Interviewer: The target is the Trp operon repressor, with this sequence: MTTDPYQSLVKHLTNCTDSTDIEKLLSALLTDKEQHDIANRIRIFDLLDRGITQRDISEQLGVGIATVSRGAKAKQSHDVSALLATHRDHS

The starting minibinder is: GKDDRDDDDEEQESMRRLFERFRKFFDKLFKLIREEKKKLRSSKSEEAKEELKKLTKLAKMLAKLFEIFEILFGW

Computed backbone of the complex, before any changes:
């Protein structure tokens, strides 16, 4: 048998062409809870960018204040503007 | 209460473990893509050229996905 399962995965992925294929890949790699936590991190970036206080973000999203504080630090350390532009275009 | 059950620490640890799993997964995929591209460059067939284009497109997509994950998991 010459087929490595990881090479089979690579070959399958070369045929992924649109957002539906990416959604399927993410659903296969992430649990529902992990997907929820990632979505909340995007929401934290969005609310911080809009000037909402960390306390209000914690209350609105039901996440701990330490998580929001880490998000504020991460936003200072990375350029999230392209991600937020995409997020806001689909709302 | 931010010290009750440390829910923030649990979320942080879960995301850190997920990122480490993805880092290893992506490293393996990038290595396999590089190896396959090297094999295909030794062939001049139109099939090999088309497959090289597909592998290059996949590598670009995976690199973008990994960049987003670094931002979202690096908290």
């Amino acid at each position: 048998m010459t087929t490595d399962p990881y090479q089979s995965l690579v070959k399958h992925l070369t045929n992924c062409t649109d957002s539906t294929d990416i959604e399927k890949l993410l659903s296969a790699l992430l649990t529902d809870k992990e997907q929820h936590d990632i979505a909340n991190r995007i929401r934290i970036f969005d609310l911080l960018d809009r000037g909402i206080t960390q306390r209000d973000i914690s209350e609105q999203l039901g996440v701990g204040i330490a998580t929001v504080s880490r998000g504020a630090k991460a936003k200072q350390s990375h350029d999230v503007s392209a991600l937020l532009a995409t997020h806001r275009d689909h709302s | 209460g931010k010290d009750d059950r440390d829910d923030d620490d649990e979320e942080q640890e879960s995301m850190r473990r997920l990122f480490e799993r993805f880092r290893k997964f992506f490293d393996k995929l990038f290595k396999l893509i590089r190896e396959e591209k090297k094999k295909l460059r030794s062939s001049k067939s139109e099939e090999a050229k088309e497959e090289l284009k597909k592998l290059t497109k996949l590598a670009k997509m995976l690199a973008k996905l990994f960049e987003i994950f670094e931002i979202l998991f690096g908290w």

Designer: All structures here are models, and the effects on binding are estimated from them without experimental testing.

Interviewer: What does the binder substitution E11P do?

Designer: Predicted binding is reduced. E11, in the binder's first helix, forms a salt bridge with target R41, though it also lies near the like-charged D37. Proline makes no lasting contact, and binder D8 loses its hold on target A66. Proline lacks a backbone NH, so it may also distort the helix. The starting design remains the template.

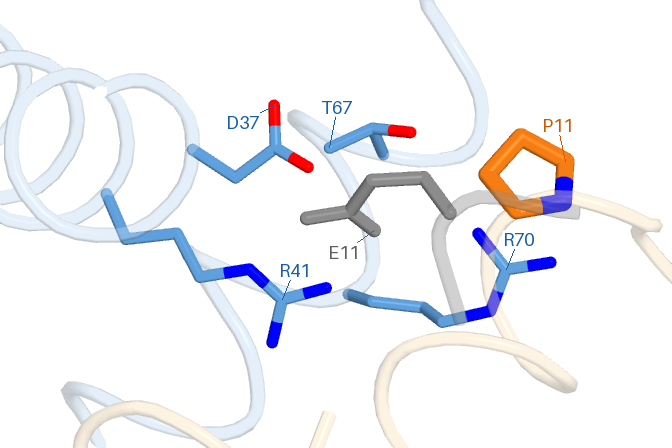
E11P beside target D37, R41, T67 and R70, with the old side chain in gray, the new one in orange and target residues in blue. These views use one predicted model apiece and draw its polar contacts as dashes; the text follows the consensus of the predictions, so the two can differ.

Interviewer: How about Q12W with F73S?

Designer: Predicted binding is unchanged. Tryptophan still lies against target R70 but lacks the glutamine's hydrogen bond to it. In the second helix, serine gives up the phenylalanine's contact with target I38. Either these losses matter little or something offsets them.

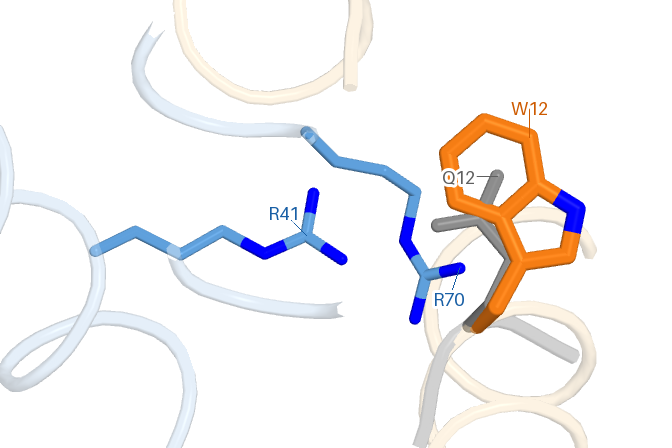
Q12W with target R41 and R70.

Interviewer: And K2E with D9E?

Designer: The mutant ranks about level with the template. Position 2 has no stable target contact with either charge, and D9 only grazes target R70, which E9 does not engage. Binder Q12 again loses its hydrogen bond to R70, suggesting that this bond is dispensable.

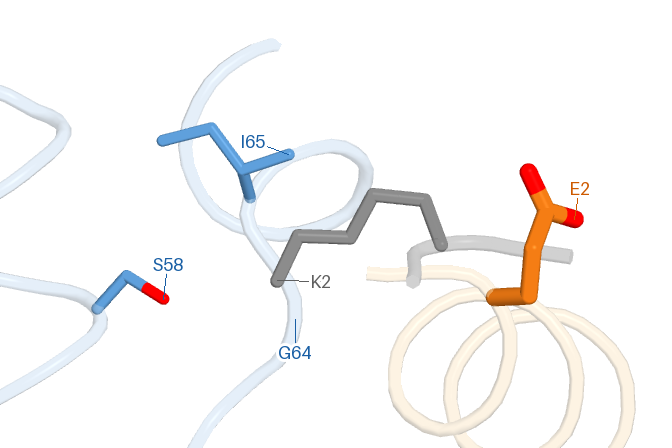
K2E with target S58, G64 and I65.

Interviewer: What if D9E is paired with K28R?

Designer: There is no appreciable change in predicted affinity. E9 again stays clear of the target. Arginine at 28 keeps the lysine's contact with target Y6 and adds a salt bridge to target D4, but a new charge pair need not bring a net gain.

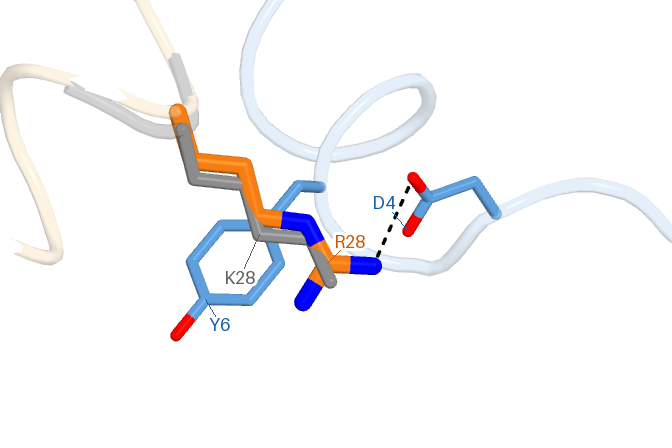
K28R with target D4 and Y6.

Interviewer: Now take S14R with K28R.

Designer: Predicted binding is improved, and this mutant becomes the template. S14 has no lasting target contact, whereas the long arginine reaches from the first helix to form a salt bridge with target D37. It also rests against target K33 despite their like charges. R28 bridges to target D4 as before. Since the previous K28R mutant gains nothing, R14 is the likelier contributor, though it is not tested alone.

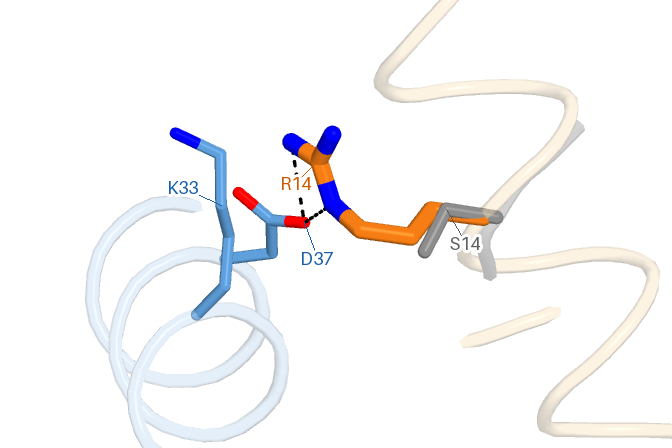
S14R with target K33 and D37.

Interviewer: What happens with L32A?

Designer: Predicted binding holds steady, so the template keeps its leucine. L32 touches target Y6 and V10, while the shorter alanine reaches only Y6. Binder L29 picks up a contact with target L9, which may compensate.

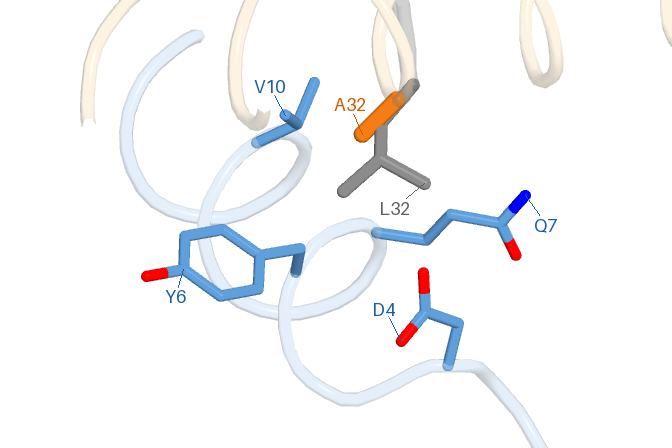
L32A with target D4, Y6, Q7 and V10.

Interviewer: What about E51Y and I68W, both in the second helix?

Designer: Together they are predicted to boost binding, and both enter the template. E51 only brushes target T14, while tyrosine lies against K11 and T14. I68 has no steady partner, while tryptophan reaches the target's hydrophobic V80 and L83. Both rings plausibly cover surface that was left unused, although binder M61 and L72 lose contact with target I22 and I42, respectively. The credit belongs to the pair.

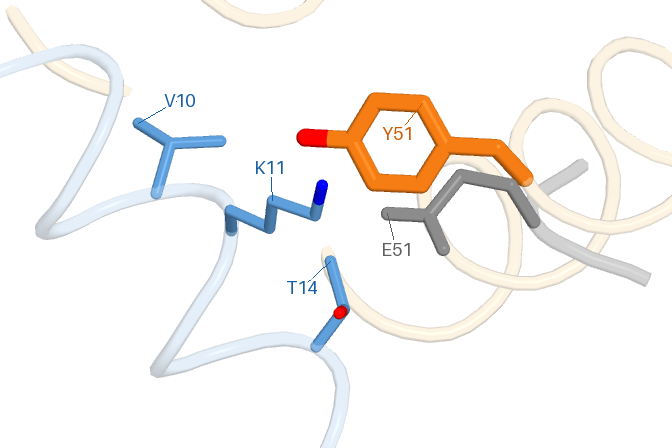
E51Y with target V10, K11 and T14.

Interviewer: How do D8L and G74E fare?

Designer: Predicted affinity is about the same. D8 hydrogen-bonds to the backbone of target G64, A66 and T67, and leucine, whose side chain cannot accept such bonds, loses touch with the target. Position 74, in the binder's terminal loop, only skims target R41 as either residue. The contacts don't explain why losing the D8 network costs so little.

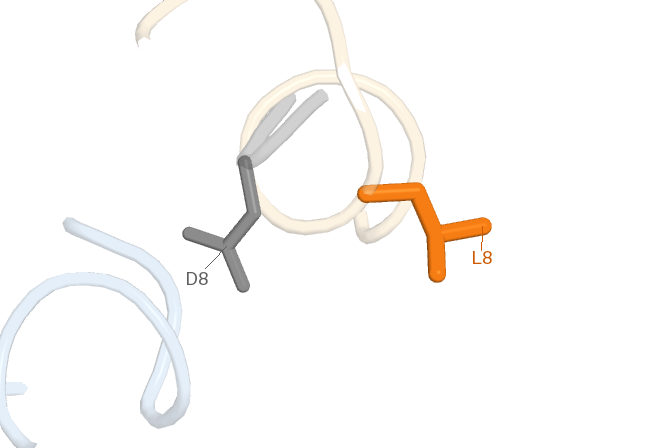
D8L, with the old binder superimposed on the new pose and no target residue near enough to draw.

Interviewer: And E11K with L72S?

Designer: Predicted binding is much weaker. E11 forms salt bridges with target R41 and R70 in this template; lysine makes no stable contact, and those arginines would be expected to repel it. L72 sits against target F45, with a backbone hydrogen bond to R41, whereas the small, polar serine only grazes that largely hydrophobic patch. Either substitution could be costly, and this mutant cannot separate them.

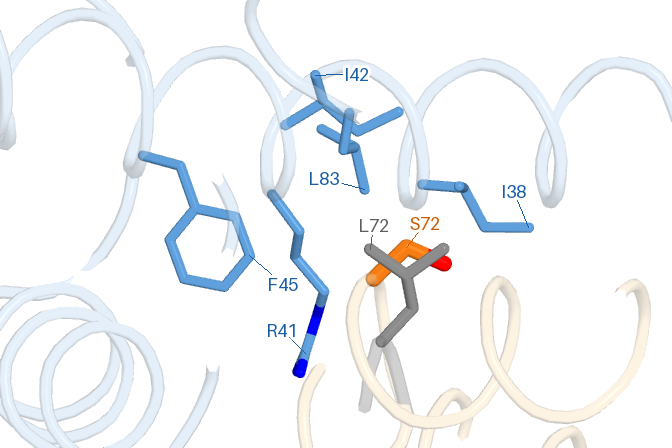
L72S with target I38, R41, I42, F45 and L83.

Interviewer: What do Y51L and W75F do?

Designer: They are predicted to diminish binding, so neither is kept. Leucine at 51 retains target T14 but loses K11. The terminal W75 nestles among target R41, I44, F45, T67, R70, G71 and A74; phenylalanine keeps most of these but misses I44. Binder D8 also loosens its hold on target G64 and T67. Reduced coverage at either substituted position might be responsible.

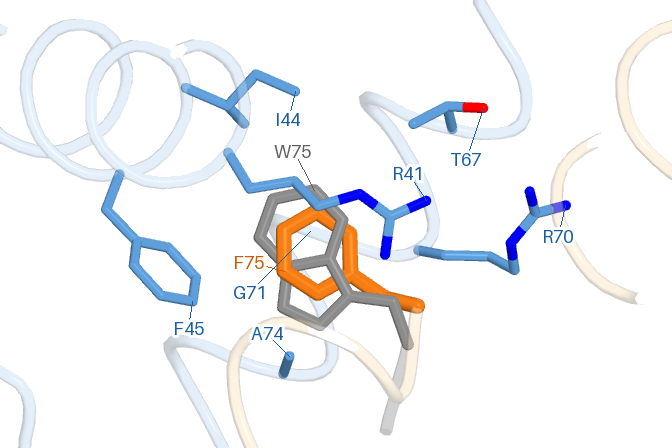
W75F with target R41, I44, F45, T67, R70, G71 and A74.

Interviewer: Does reversing a charge with E35R matter?

Designer: It leaves predicted binding unchanged. Neither side chain at this first-helix position settles against the target. Neighboring binder E36 gains a hydrogen bond to target Q7, with no evident benefit.

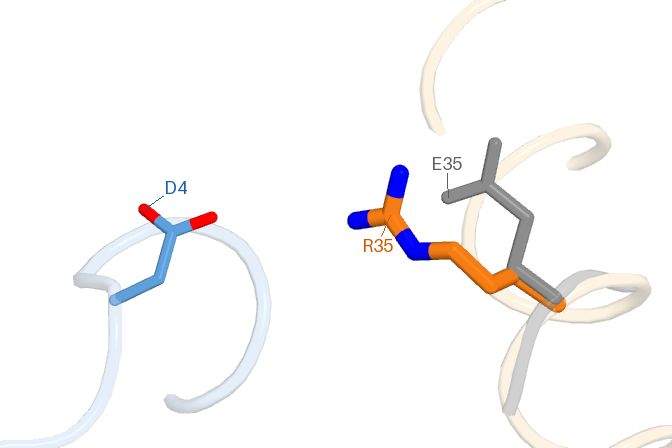
E35R with target D4.

Interviewer: What about D4E with R28K in the binder?

Designer: The mutant ranks alongside the template. Either acidic residue at 4 touches target G64. Lysine at 28 stays against target Y6 but lacks the hydrogen bond that arginine makes to it in this template. That fits the idea that either basic residue serves here. R28 stays.

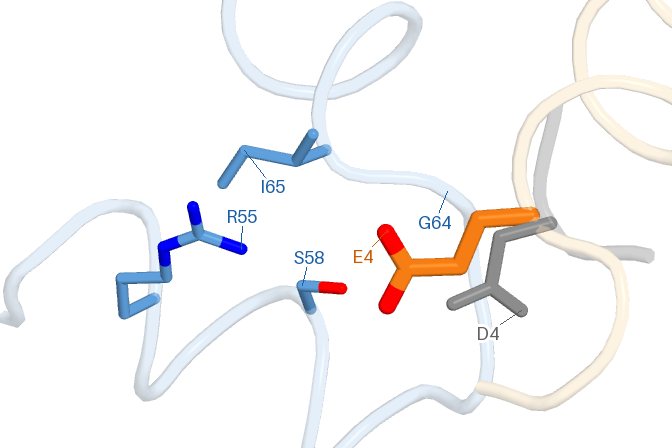
Binder D4E with target R55, S58, G64 and I65.

Interviewer: How does M15L with G74E compare?

Designer: Predicted binding is neither stronger nor weaker. M15 lies along target E34, D37 and R41, and leucine keeps D37 and R41. E74 once more only skims R41, without forming a salt bridge. Binder D8 slips away from target A66 and T67, again at no apparent cost.

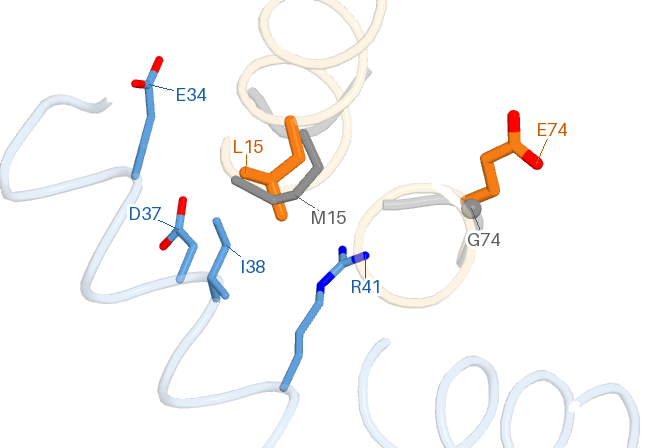
M15L and G74E with target E34, D37, I38 and R41.

Interviewer: And a larger residue there, M15W?

Designer: Predicted affinity again stays level. Tryptophan trades target E34 for I38 while retaining D37 and R41. Binder D8 exchanges its bonds to the backbone of target G64 and A66 for a salt bridge with R70. Position 15 seems to accept nonpolar side chains of quite different shapes.

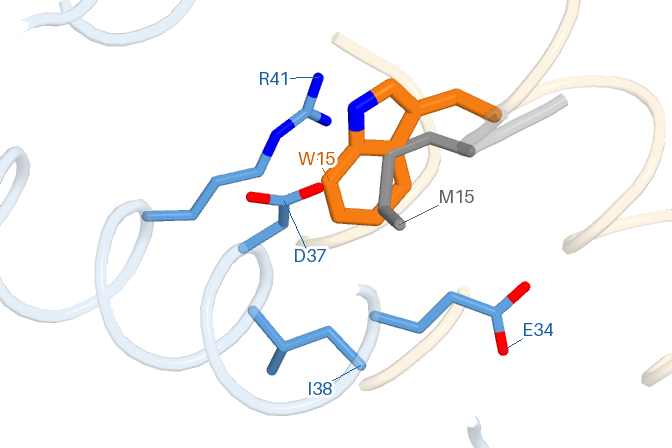
M15W with target E34, D37, I38 and R41.

Interviewer: What does F73T do?

Designer: Predicted binding is stronger, and T73 joins the template. F73 contacts target I38 and makes a backbone hydrogen bond to R41, while threonine hardly reaches either. However, binder M15 and L72 now both touch I38, so removing the ring may let its neighbors settle in. Size may not be the whole story, since serine here gives no gain when paired with Q12W on an earlier template.

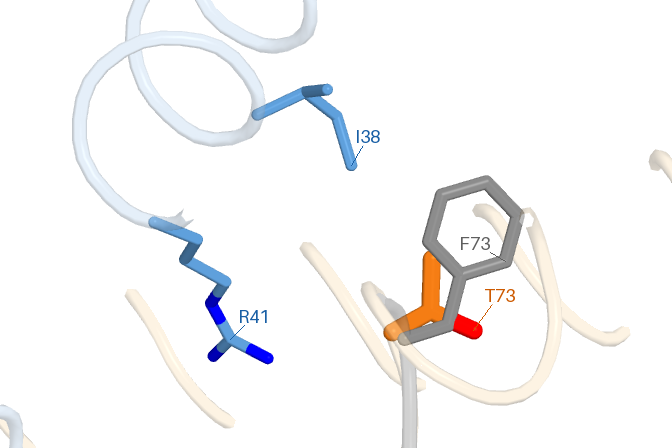
F73T with target I38 and R41.

Interviewer: How about F22L with W75F?

Designer: No real shift in binding is predicted. F22, in the first helix, spans target L26, L29 and L30. Leucine keeps only L29, but binder F69 takes up contact with L26. F75 occupies much the same site as tryptophan, this time including target I44. That hints that Y51L contributes to the earlier W75F mutant's decline, although the templates differ.

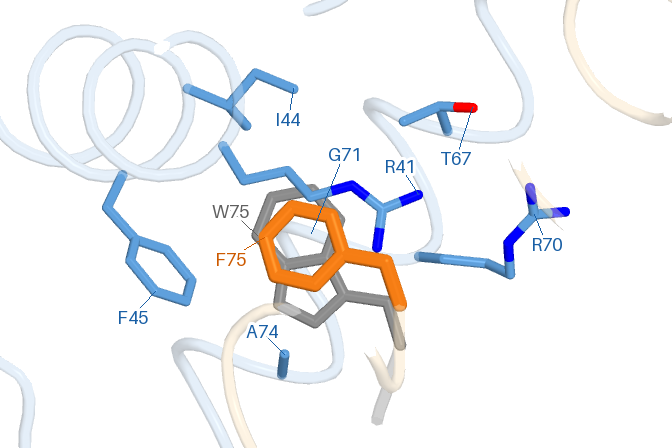
W75F with target R41, I44, F45, T67, R70, G71 and A74.

Interviewer: What does E35R do on this template?

Designer: Its predicted effect on binding is again negligible. Position 35 still has no lasting target contact. Binder E36 and Q12 gain hydrogen bonds to target Q7 and R70, respectively, while binder L32 loses touch with Q7.

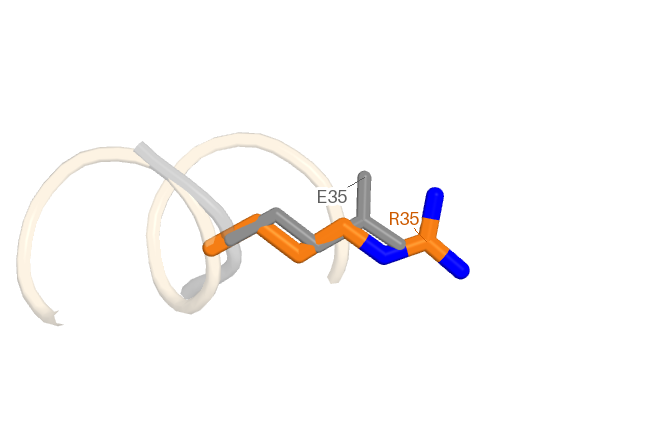
E35R, with no target residue close enough to show.

Interviewer: And E11Y with W75D?

Designer: Predicted binding is essentially unchanged. Tyrosine gives up the salt bridge to target R41, but removes the like-charge pairing with D37, hydrogen-bonds to that residue's backbone and touches T67. Aspartate at 75 loses the tryptophan's broad contact and only brushes target R70, K73 and A74. Binder R5 and D6 gain contacts with target V63 and G62, so a rearranged interface may compensate.

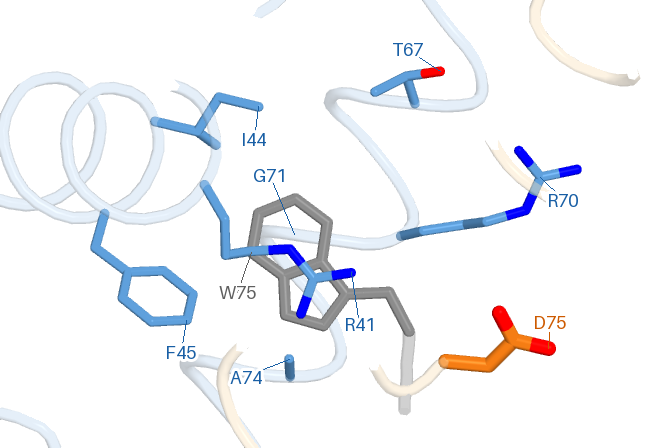
W75D with target R41, I44, F45, T67, R70, G71 and A74.

Interviewer: What about D9E with W75Y?

Designer: This ranks about the same as the template, which is retained. E9 loses the aspartate's faint contact with target R70, and Y75, though aromatic, makes no stable target contact. Binder D8 gains hydrogen bonds to target T67 and R70, and binder E11 reaches T67. These may offset the loss, but W75 looks less essential than its contacts suggest.

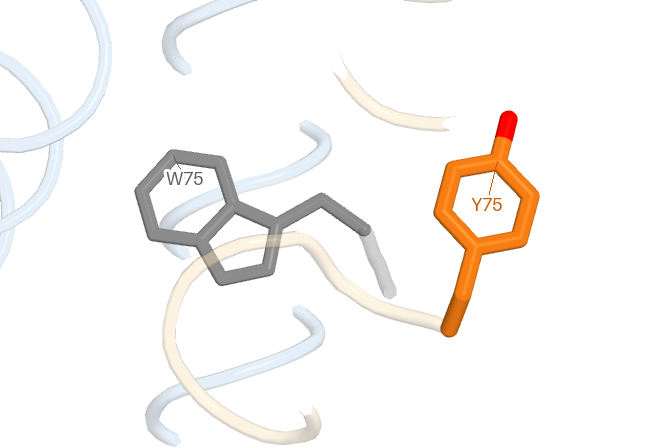
W75Y, with the old binder superimposed on the new pose and no target residue within drawing range.

Interviewer: Which design comes out best overall?

Designer: The one carrying S14R, K28R, E51Y, I68W and F73T. It ranks far higher than the start, and its interface is modeled with confidence. Its sequence is: GKDDRDDDDEEQERMRRLFERFRKFFDRLFKLIREEKKKLRSSKSEEAKEYLKKLTKLAKMLAKLFEWFEILTGW

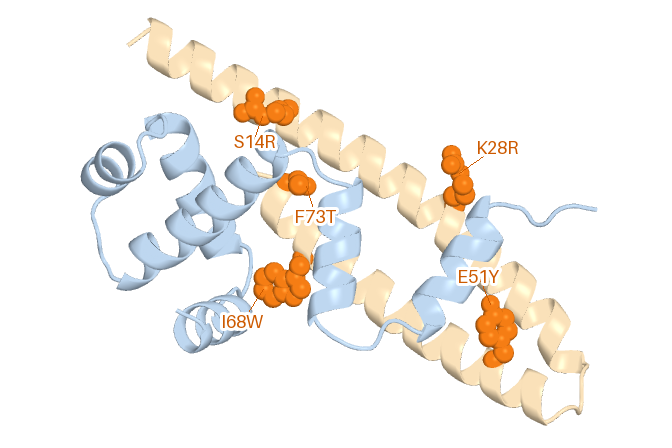
The final complex, with the target in pale blue, the binder in pale orange and the side chains that differ from the start as orange spheres.

Interviewer: So what does this target want from a binder?

Designer: The predictions favor broad nonpolar coverage from both helices. Binder L18, F22, F25, L32 and I33 cover target Y6, L9, V10, L26, L29 and L30, while L55, L58 and M61 meet target L13, T14 and I22. Binder I71 and L72 sit against target F45, with M15 and L72 sharing I38. Most of these positions are never varied, so their role is inferred from contacts.

The favored additions are aromatic rings at 51 and 68, reaching target K11 and T14 at one site and V80 and L83 at the other, and a compact threonine at 73. Among charged residues, the models favor arginine at 14 facing target D37, and retain R21 by target E34 and E11 by target R41. Position 15 accepts varied nonpolar residues, position 28 takes either lysine or arginine, and the charge at 35 makes little difference. D8 and W75 make extensive contacts, yet both can be replaced in some combinations.

The predictions argue against proline at 11, against lysine at 11 combined with serine at 72, and against shrinking the rings at 51 and 75 together.